Designing a minibinder for a putative Fis-like DNA-binding protein

The target is a putative Fis-like DNA-binding protein from bacteria, possibly a single domain of it.

Target sequence: MTAESRMLTRDRDIDMPLPSTPDDSGRLCEHVRLAVDQYLRALDGYVANGLYEMVIQEVERPMLEAVLIYCGHNQSKAAQVLGMSRSTLRKKMSQHGLA

The starting binder, 94 residues long: SIIEEIVELFVEAIITGKPESERRFVEALAEFTGDEELARKVEETFADDKLSSESKGARIVHLMNDGAKSPEQRRLASELFSALAALLAAAASQ

Backbone model:
Amino acid sequence: MTAESRMLTRDRDIDMPLPSTPDDSGRLCEHVRLAVDQYLRALDGYVANGLYEMVIQEVERPMLEAVLIYCGHNQSKAAQVLGMSRSTLRKKMSQHGLA
Amino acid sequence: SIIEEIVELFVEAIITGKPESERRFVEALAEFTGDEELARKVEETFADDKLSSESKGARIVHLMNDGAKSPEQRRLASELFSALAALLAAAASQ
């Protein structure tokens, strides 16, 4: 339970509090599900496009960053830890600006 | 970083709803992207009084993501998504 929930209710005609979800607050999969669910609900029928890449980039970038730091920025070692080819890792690093 | 600054402006604009905060975000976005059409669509979104702050935030994330033309712009879209997700999660815990 957090005390930070008041930030979004100021200056709006909101009759209904946002629903509390029963999702497990500590699990990565549930954080992703909640973020996507709330985003789609906030779009409220407005067209959604490109969601897959947007969400994947948000998860992928910190994973790559953490593994690169752990491996002392050794790309061959990082690729091995990540379970991908070195060429695949380089492509993803370029996509995320991690050079 | 410039992306962090733009994200902070986004959060302020969504939280406060103040025209000055919204204008600062739009200006920073236009400068970062060089995309005046995107900036206009974002201005129109802020000006739509039928939208909640949450809906404005989500549409702006969509617009940035849909309009992104470089790795840097895709990074910004993802960062705005993450910032919005945090704001929406905080509101939901009431």

The site on the target combines helical residues, including Ala35, Tyr39, Met54 and Glu58, with a loop carrying Tyr46 through Gly50. The binder faces it with its fourth and fifth helices. All structures and binding outcomes here are predicted, not measured. Each mutant is built from and compared with the current lead, the best binder so far.

Binder Ala30, in helix 2, has no steady contact with the target. True or false: arginine in place of Ala30 would favor binding?

Prediction: False; binding would be essentially unaffected, and alanine stays. Arginine finds no partner either, probably being too far from the site.

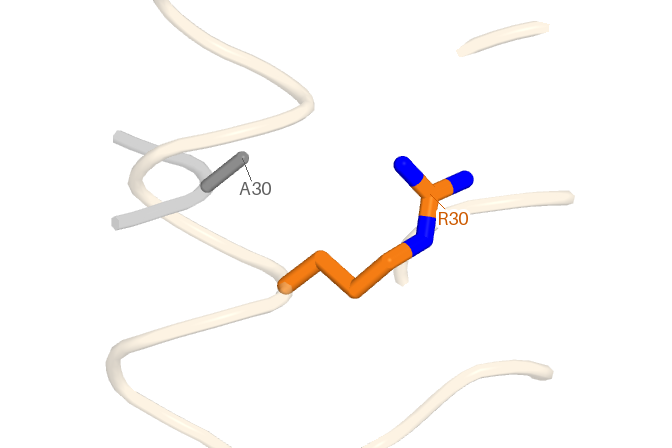
Arginine (orange) in place of binder Ala30 (gray), with no target residue (blue in other close-ups) near enough to draw. These views use one predicted model apiece and draw its polar contacts as dashes; the description keeps to bonds found in a majority of the models.

Binder Phe81, in helix 5, nestles against target Ala35, Tyr39, Met54 and Val55. Does methionine in place of Phe81 improve recognition of the target?

Prediction: No, recognition worsens greatly, and phenylalanine stays. The mutant cannot be placed reliably on the target, so its contacts are unknown. A flexible chain probably fills this hydrophobic patch less well than a broad ring.

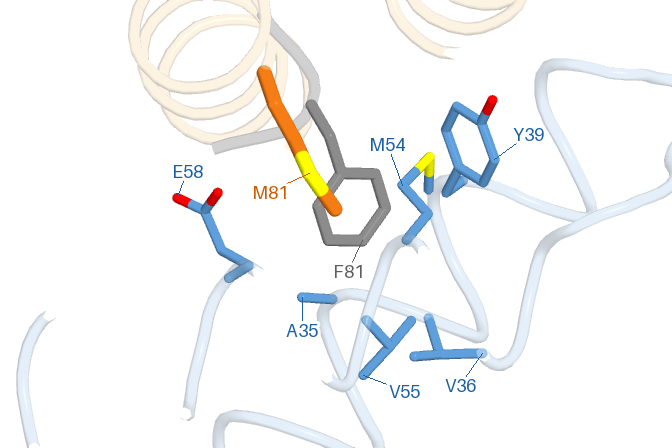
Methionine in place of binder Phe81, with target Ala35, Tyr39, Met54 and Val55.

Binder Ser78, in helix 5, hydrogen-bonds to target Gln57 and the backbone of target Met54. Does glycine in place of Ser78 make the association less stable?

Prediction: No, it becomes more stable, and this mutant is now the current lead. Glycine gives up both bonds and only grazes target Met54 and Glu58. Room for the helices to meet may matter more here than polar bonding.

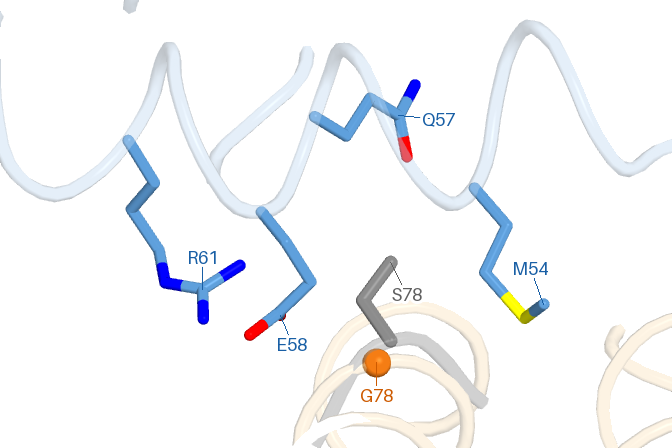
Glycine in place of binder Ser78, with target Met54, Gln57, Glu58 and Arg61.

Binder Glu54, in helix 4, just brushes target Ala42. True or false: histidine in place of Glu54 would favor binding?

Prediction: False; binding would hardly change, and glutamate stays. Histidine makes the same faint contact, suggesting that charge matters little at this edge.

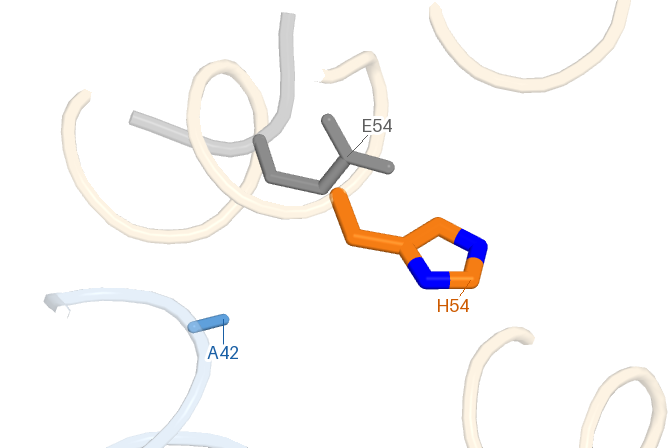
Histidine in place of binder Glu54, with target Ala42.

Binder Leu84, in helix 5, lightly touches target Tyr39. Does isoleucine in place of Leu84 improve recognition?

Prediction: No, recognition worsens, and leucine stays. Isoleucine keeps no steady contact. Backbone hydrogen bonds from binder Leu88 and Ala89 to target Gln38 disappear, as does the bond from binder Asp66 to target Asn49. Branching close to the backbone may shift how the helix sits.

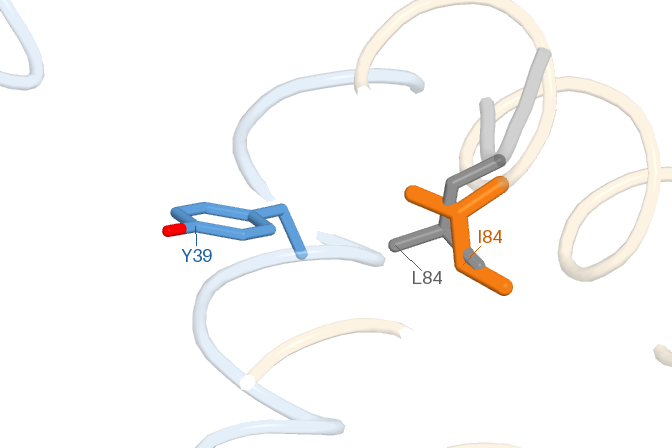
Isoleucine in place of binder Leu84, with target Tyr39.

Binder Pro71, at the start of helix 5, scarcely reaches target Gln95. Does asparagine in place of Pro71 make the association less stable?

Prediction: No, it becomes more stable, and the current lead now carries Asn71 with Gly78. Asparagine rests against target Gln95, while binder His62 regains a contact with target Val47. A polar amide may suit the neighboring glutamine better than a rigid proline ring does.

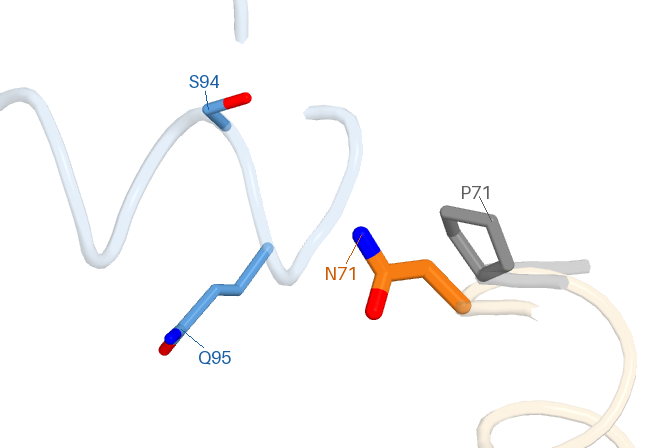
Asparagine in place of binder Pro71, with target Ser94 and Gln95.

Binder Glu79, in helix 5, forms a salt bridge with target Arg61 but lies near the like charge of target Glu58. True or false: glycine in place of Glu79 would favor binding?

Prediction: False; binding would be about the same, and glutamate stays. Glycine only skims target Glu58, and binder Arg75 leaves target Arg61 for target Gln95 and His96. The lost attraction and the relieved repulsion may cancel.

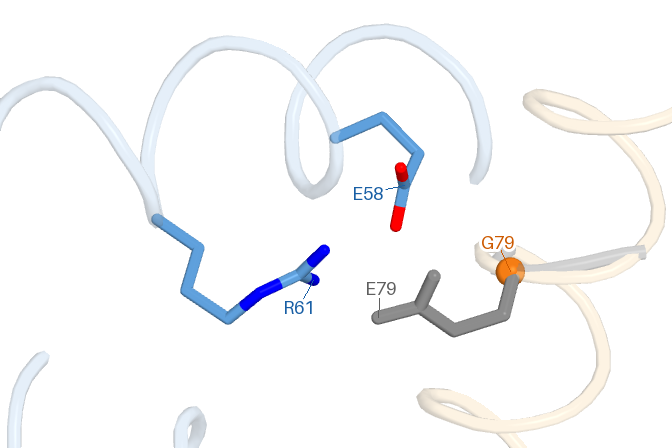
Glycine in place of binder Glu79, with target Glu58 and Arg61.

Binder Ala77, in helix 5, makes glancing contact with target Met54. Does arginine in place of Ala77 improve recognition?

Prediction: No, recognition worsens sharply, and alanine stays. Arginine leans on target Met54 and forms a salt bridge with target Glu53, but binder Asn65 loses its hold on target Gly50 and Met54. The long side chain probably crowds its neighbor, at a cost the bridge cannot repay.

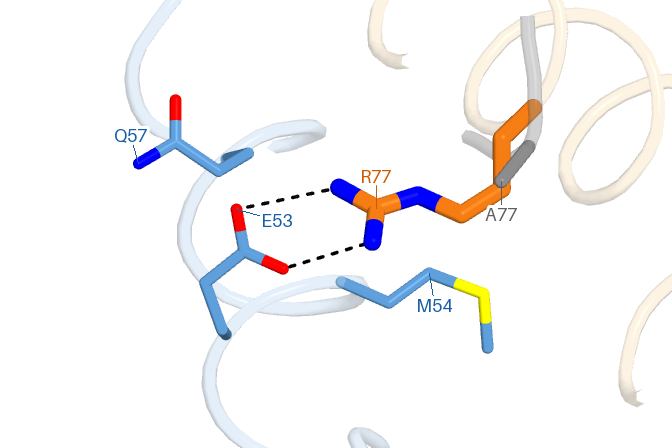
Arginine in place of binder Ala77, with target Glu53, Met54 and Gln57.

Binder Asn65, in helix 4, hydrogen-bonds to the backbone of target Gly50 and lies against target Met54. Does histidine in place of Asn65 make the association less stable?

Prediction: Yes, it becomes less stable, and asparagine stays. Histidine keeps both interactions and adds packing against target Gly50 and Glu53, but binder Asp66 loses its bond to target Asn49. The larger ring may fit awkwardly beside the target loop.

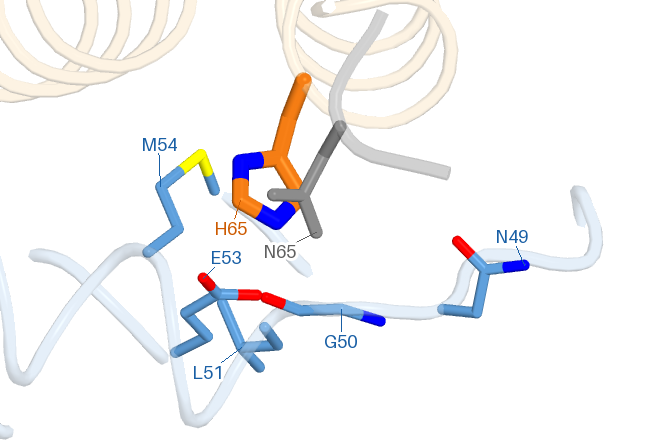
Histidine in place of binder Asn65, with target Asn49, Gly50, Glu53 and Met54.

Binder Leu63, in helix 4, grazes target Tyr46. True or false: phenylalanine in place of Leu63 would favor binding?

Prediction: False; binding would be largely unaffected, and leucine stays. The new ring does settle against target Tyr46, but this contact may be too peripheral to help.

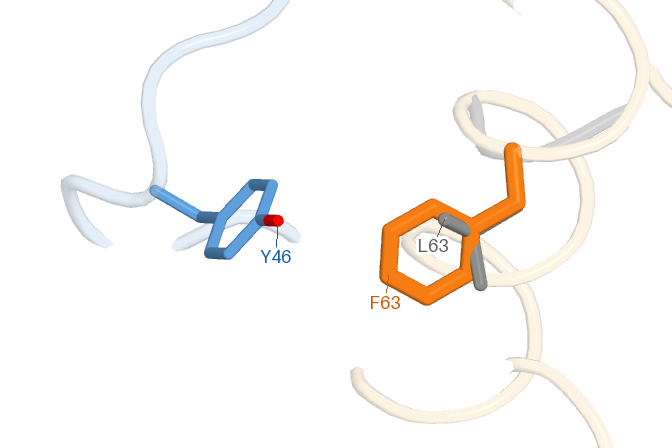
Phenylalanine in place of binder Leu63, with target Tyr46 and the old binder overlaid on the new pose.

Binder Phe81 still covers target Ala35, Tyr39, Met54 and Val55. Does leucine in place of Phe81 improve recognition?

Prediction: No, recognition becomes far worse, and phenylalanine stays. Leucine reaches target Tyr39 and Met54 but misses Ala35 and Val55, and binder His62 loses its backbone bond to target Tyr39. Together with the methionine mutant, this suggests that the patch needs the ring's size and shape as well as hydrophobicity.

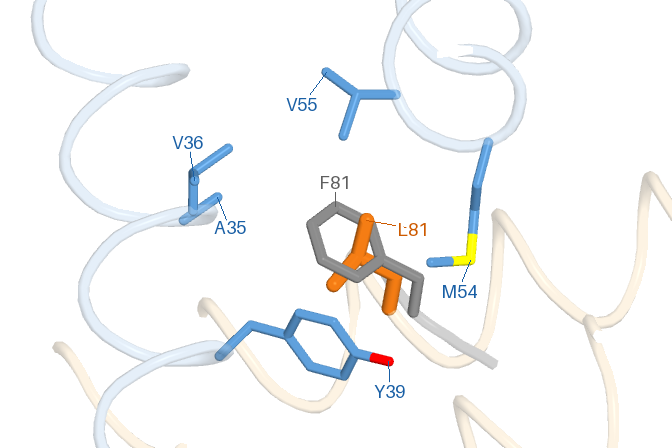
Leucine in place of binder Phe81, with target Ala35, Tyr39, Met54 and Val55.

Binder Glu79 still pairs with target Arg61, close to target Glu58. Does proline in place of Glu79 make the association less stable?

Prediction: Yes, much less stable, and glutamate stays. Proline hardly reaches either residue, and binder Asn65 loses its bond to target Gly50 and its contact with target Met54. Since glycine drops the salt bridge harmlessly, the likely cause is proline distorting the helix.

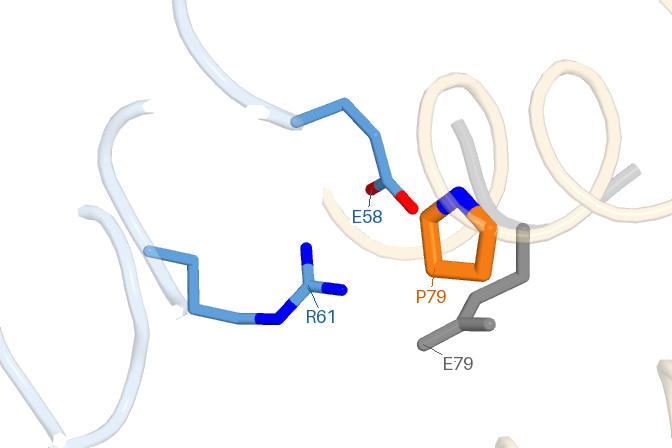
Proline in place of binder Glu79, with target Glu58 and Arg61.

Binder Gly78 has only faint contact with target Met54 and Glu58. True or false: valine in place of Gly78 would favor binding?

Prediction: False; it would strongly disfavor binding, and glycine stays. Valine presses against target Met54, Gln57 and Glu58, while binder Phe81 and Ala85 lose contact with target Ala35. It probably wedges the helices apart, consistent with glycine faring best here, serine next and valine worst.

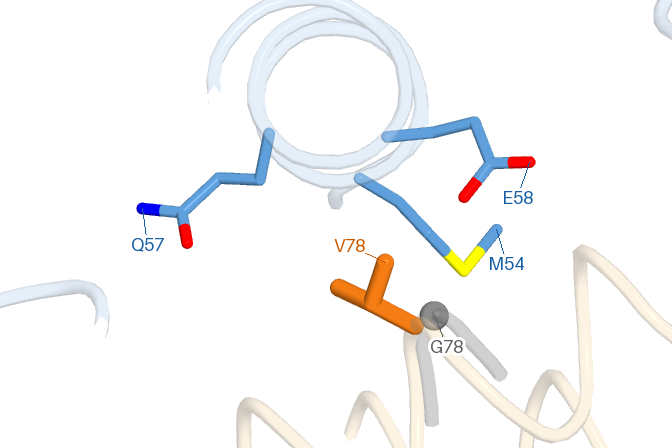
Valine in place of binder Gly78, with target Met54, Gln57 and Glu58.

Binder Arg59, in helix 4, lies against target Tyr46. Does glutamate in place of Arg59 improve recognition?

Prediction: No, recognition worsens greatly, and arginine stays. Glutamate also meets target Tyr46, so the contacts do not explain the result. One possibility is that the aromatic ring prefers a positively charged neighbor.

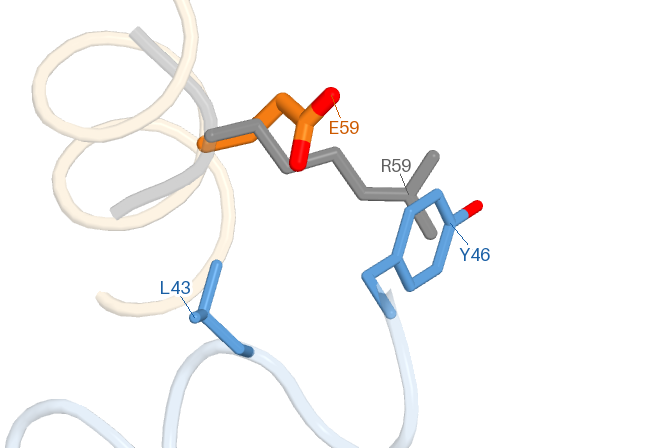
Glutamate in place of binder Arg59, with target Leu43 and Tyr46.

Binder His62, in helix 4, touches target Tyr46 and Val47, and its backbone hydrogen-bonds to target Tyr39. Does glutamine in place of His62 make the association less stable?

Prediction: No, it becomes more stable, and Gln62 joins the current lead. Glutamine keeps the backbone bond, adds hydrogen bonds to target Tyr39 and the backbone of target Asn49, and fits against target Tyr46, Ala48 and Asn49. Binder Leu84 also closes onto target Tyr39, though binder Asp66 releases target Asn49. A flexible amide that both donates and accepts hydrogen bonds seems well suited to linking the target's helix and loop.

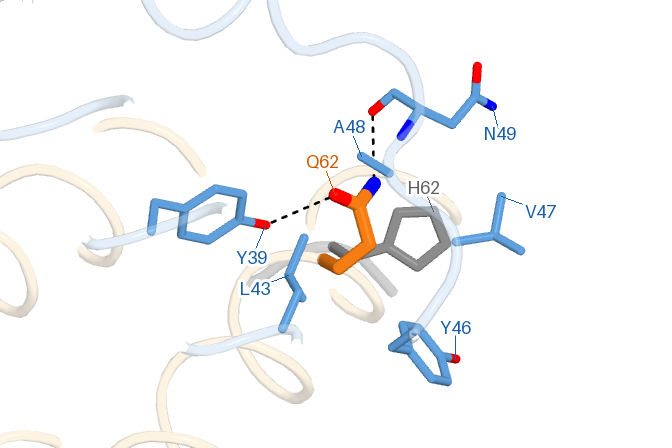
Glutamine in place of binder His62, with target Tyr39, Tyr46, Ala48 and Asn49.

Binder Gln94, at the chain's end, has no lasting contact with the target. True or false: glutamate in place of Gln94 would favor binding?

Prediction: False; binding would be about the same, and glutamine stays. Glutamate likewise has no steady partner, so its charge probably lies too far away to matter.

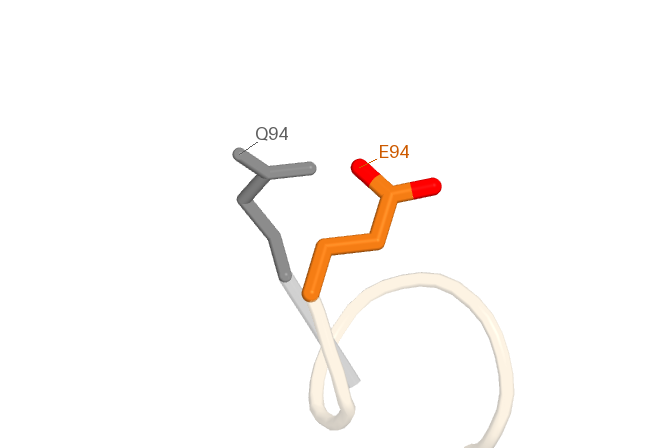
Glutamate in place of binder Gln94, with no target residue near enough to draw.

The best design overall combines the mutations to Gln62, Asn71 and Gly78. It is predicted to bind far better than the starting binder, with a confidently modelled interface.

Final sequence: SIIEEIVELFVEAIITGKPESERRFVEALAEFTGDEELARKVEETFADDKLSSESKGARIVQLMNDGAKSNEQRRLAGELFSALAALLAAAASQ

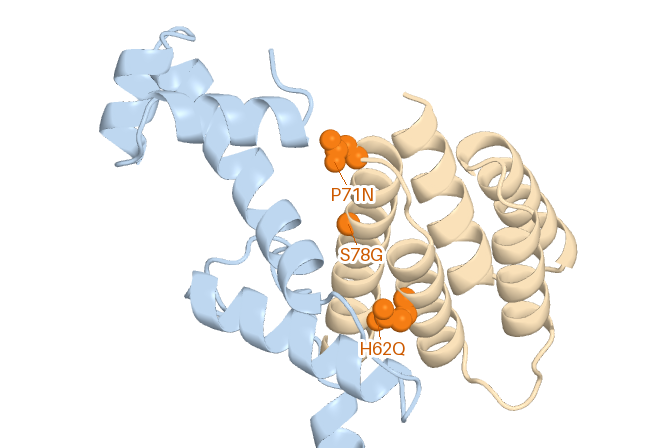
The final complex, with the target pale blue, the binder pale orange and the changed side chains as orange spheres.

What does this target want from a binder? On binder helix 5, the predictions favor aromatic Phe81 over target Ala35, Tyr39, Met54 and Val55, with glycine at 78 to leave room, small alanine at 77, and leucine rather than isoleucine at 84. They also prefer asparagine to proline at 71, although its contact with target Gln95 is not steady in the final design.

On binder helix 4, they favor amides at 62 and 65 that hydrogen-bond to the target loop's backbone, and Arg59 beside target Tyr46. Binder Ala58 and Val61 add nonpolar contacts with target Tyr39 but are untested.

The predictions disfavor bulk at binder positions 65, 77 and 78, loss of the ring at 81, proline at 79 and glutamate at 59. An added contact, even a salt bridge, can come with weaker predicted binding when neighboring residues lose theirs.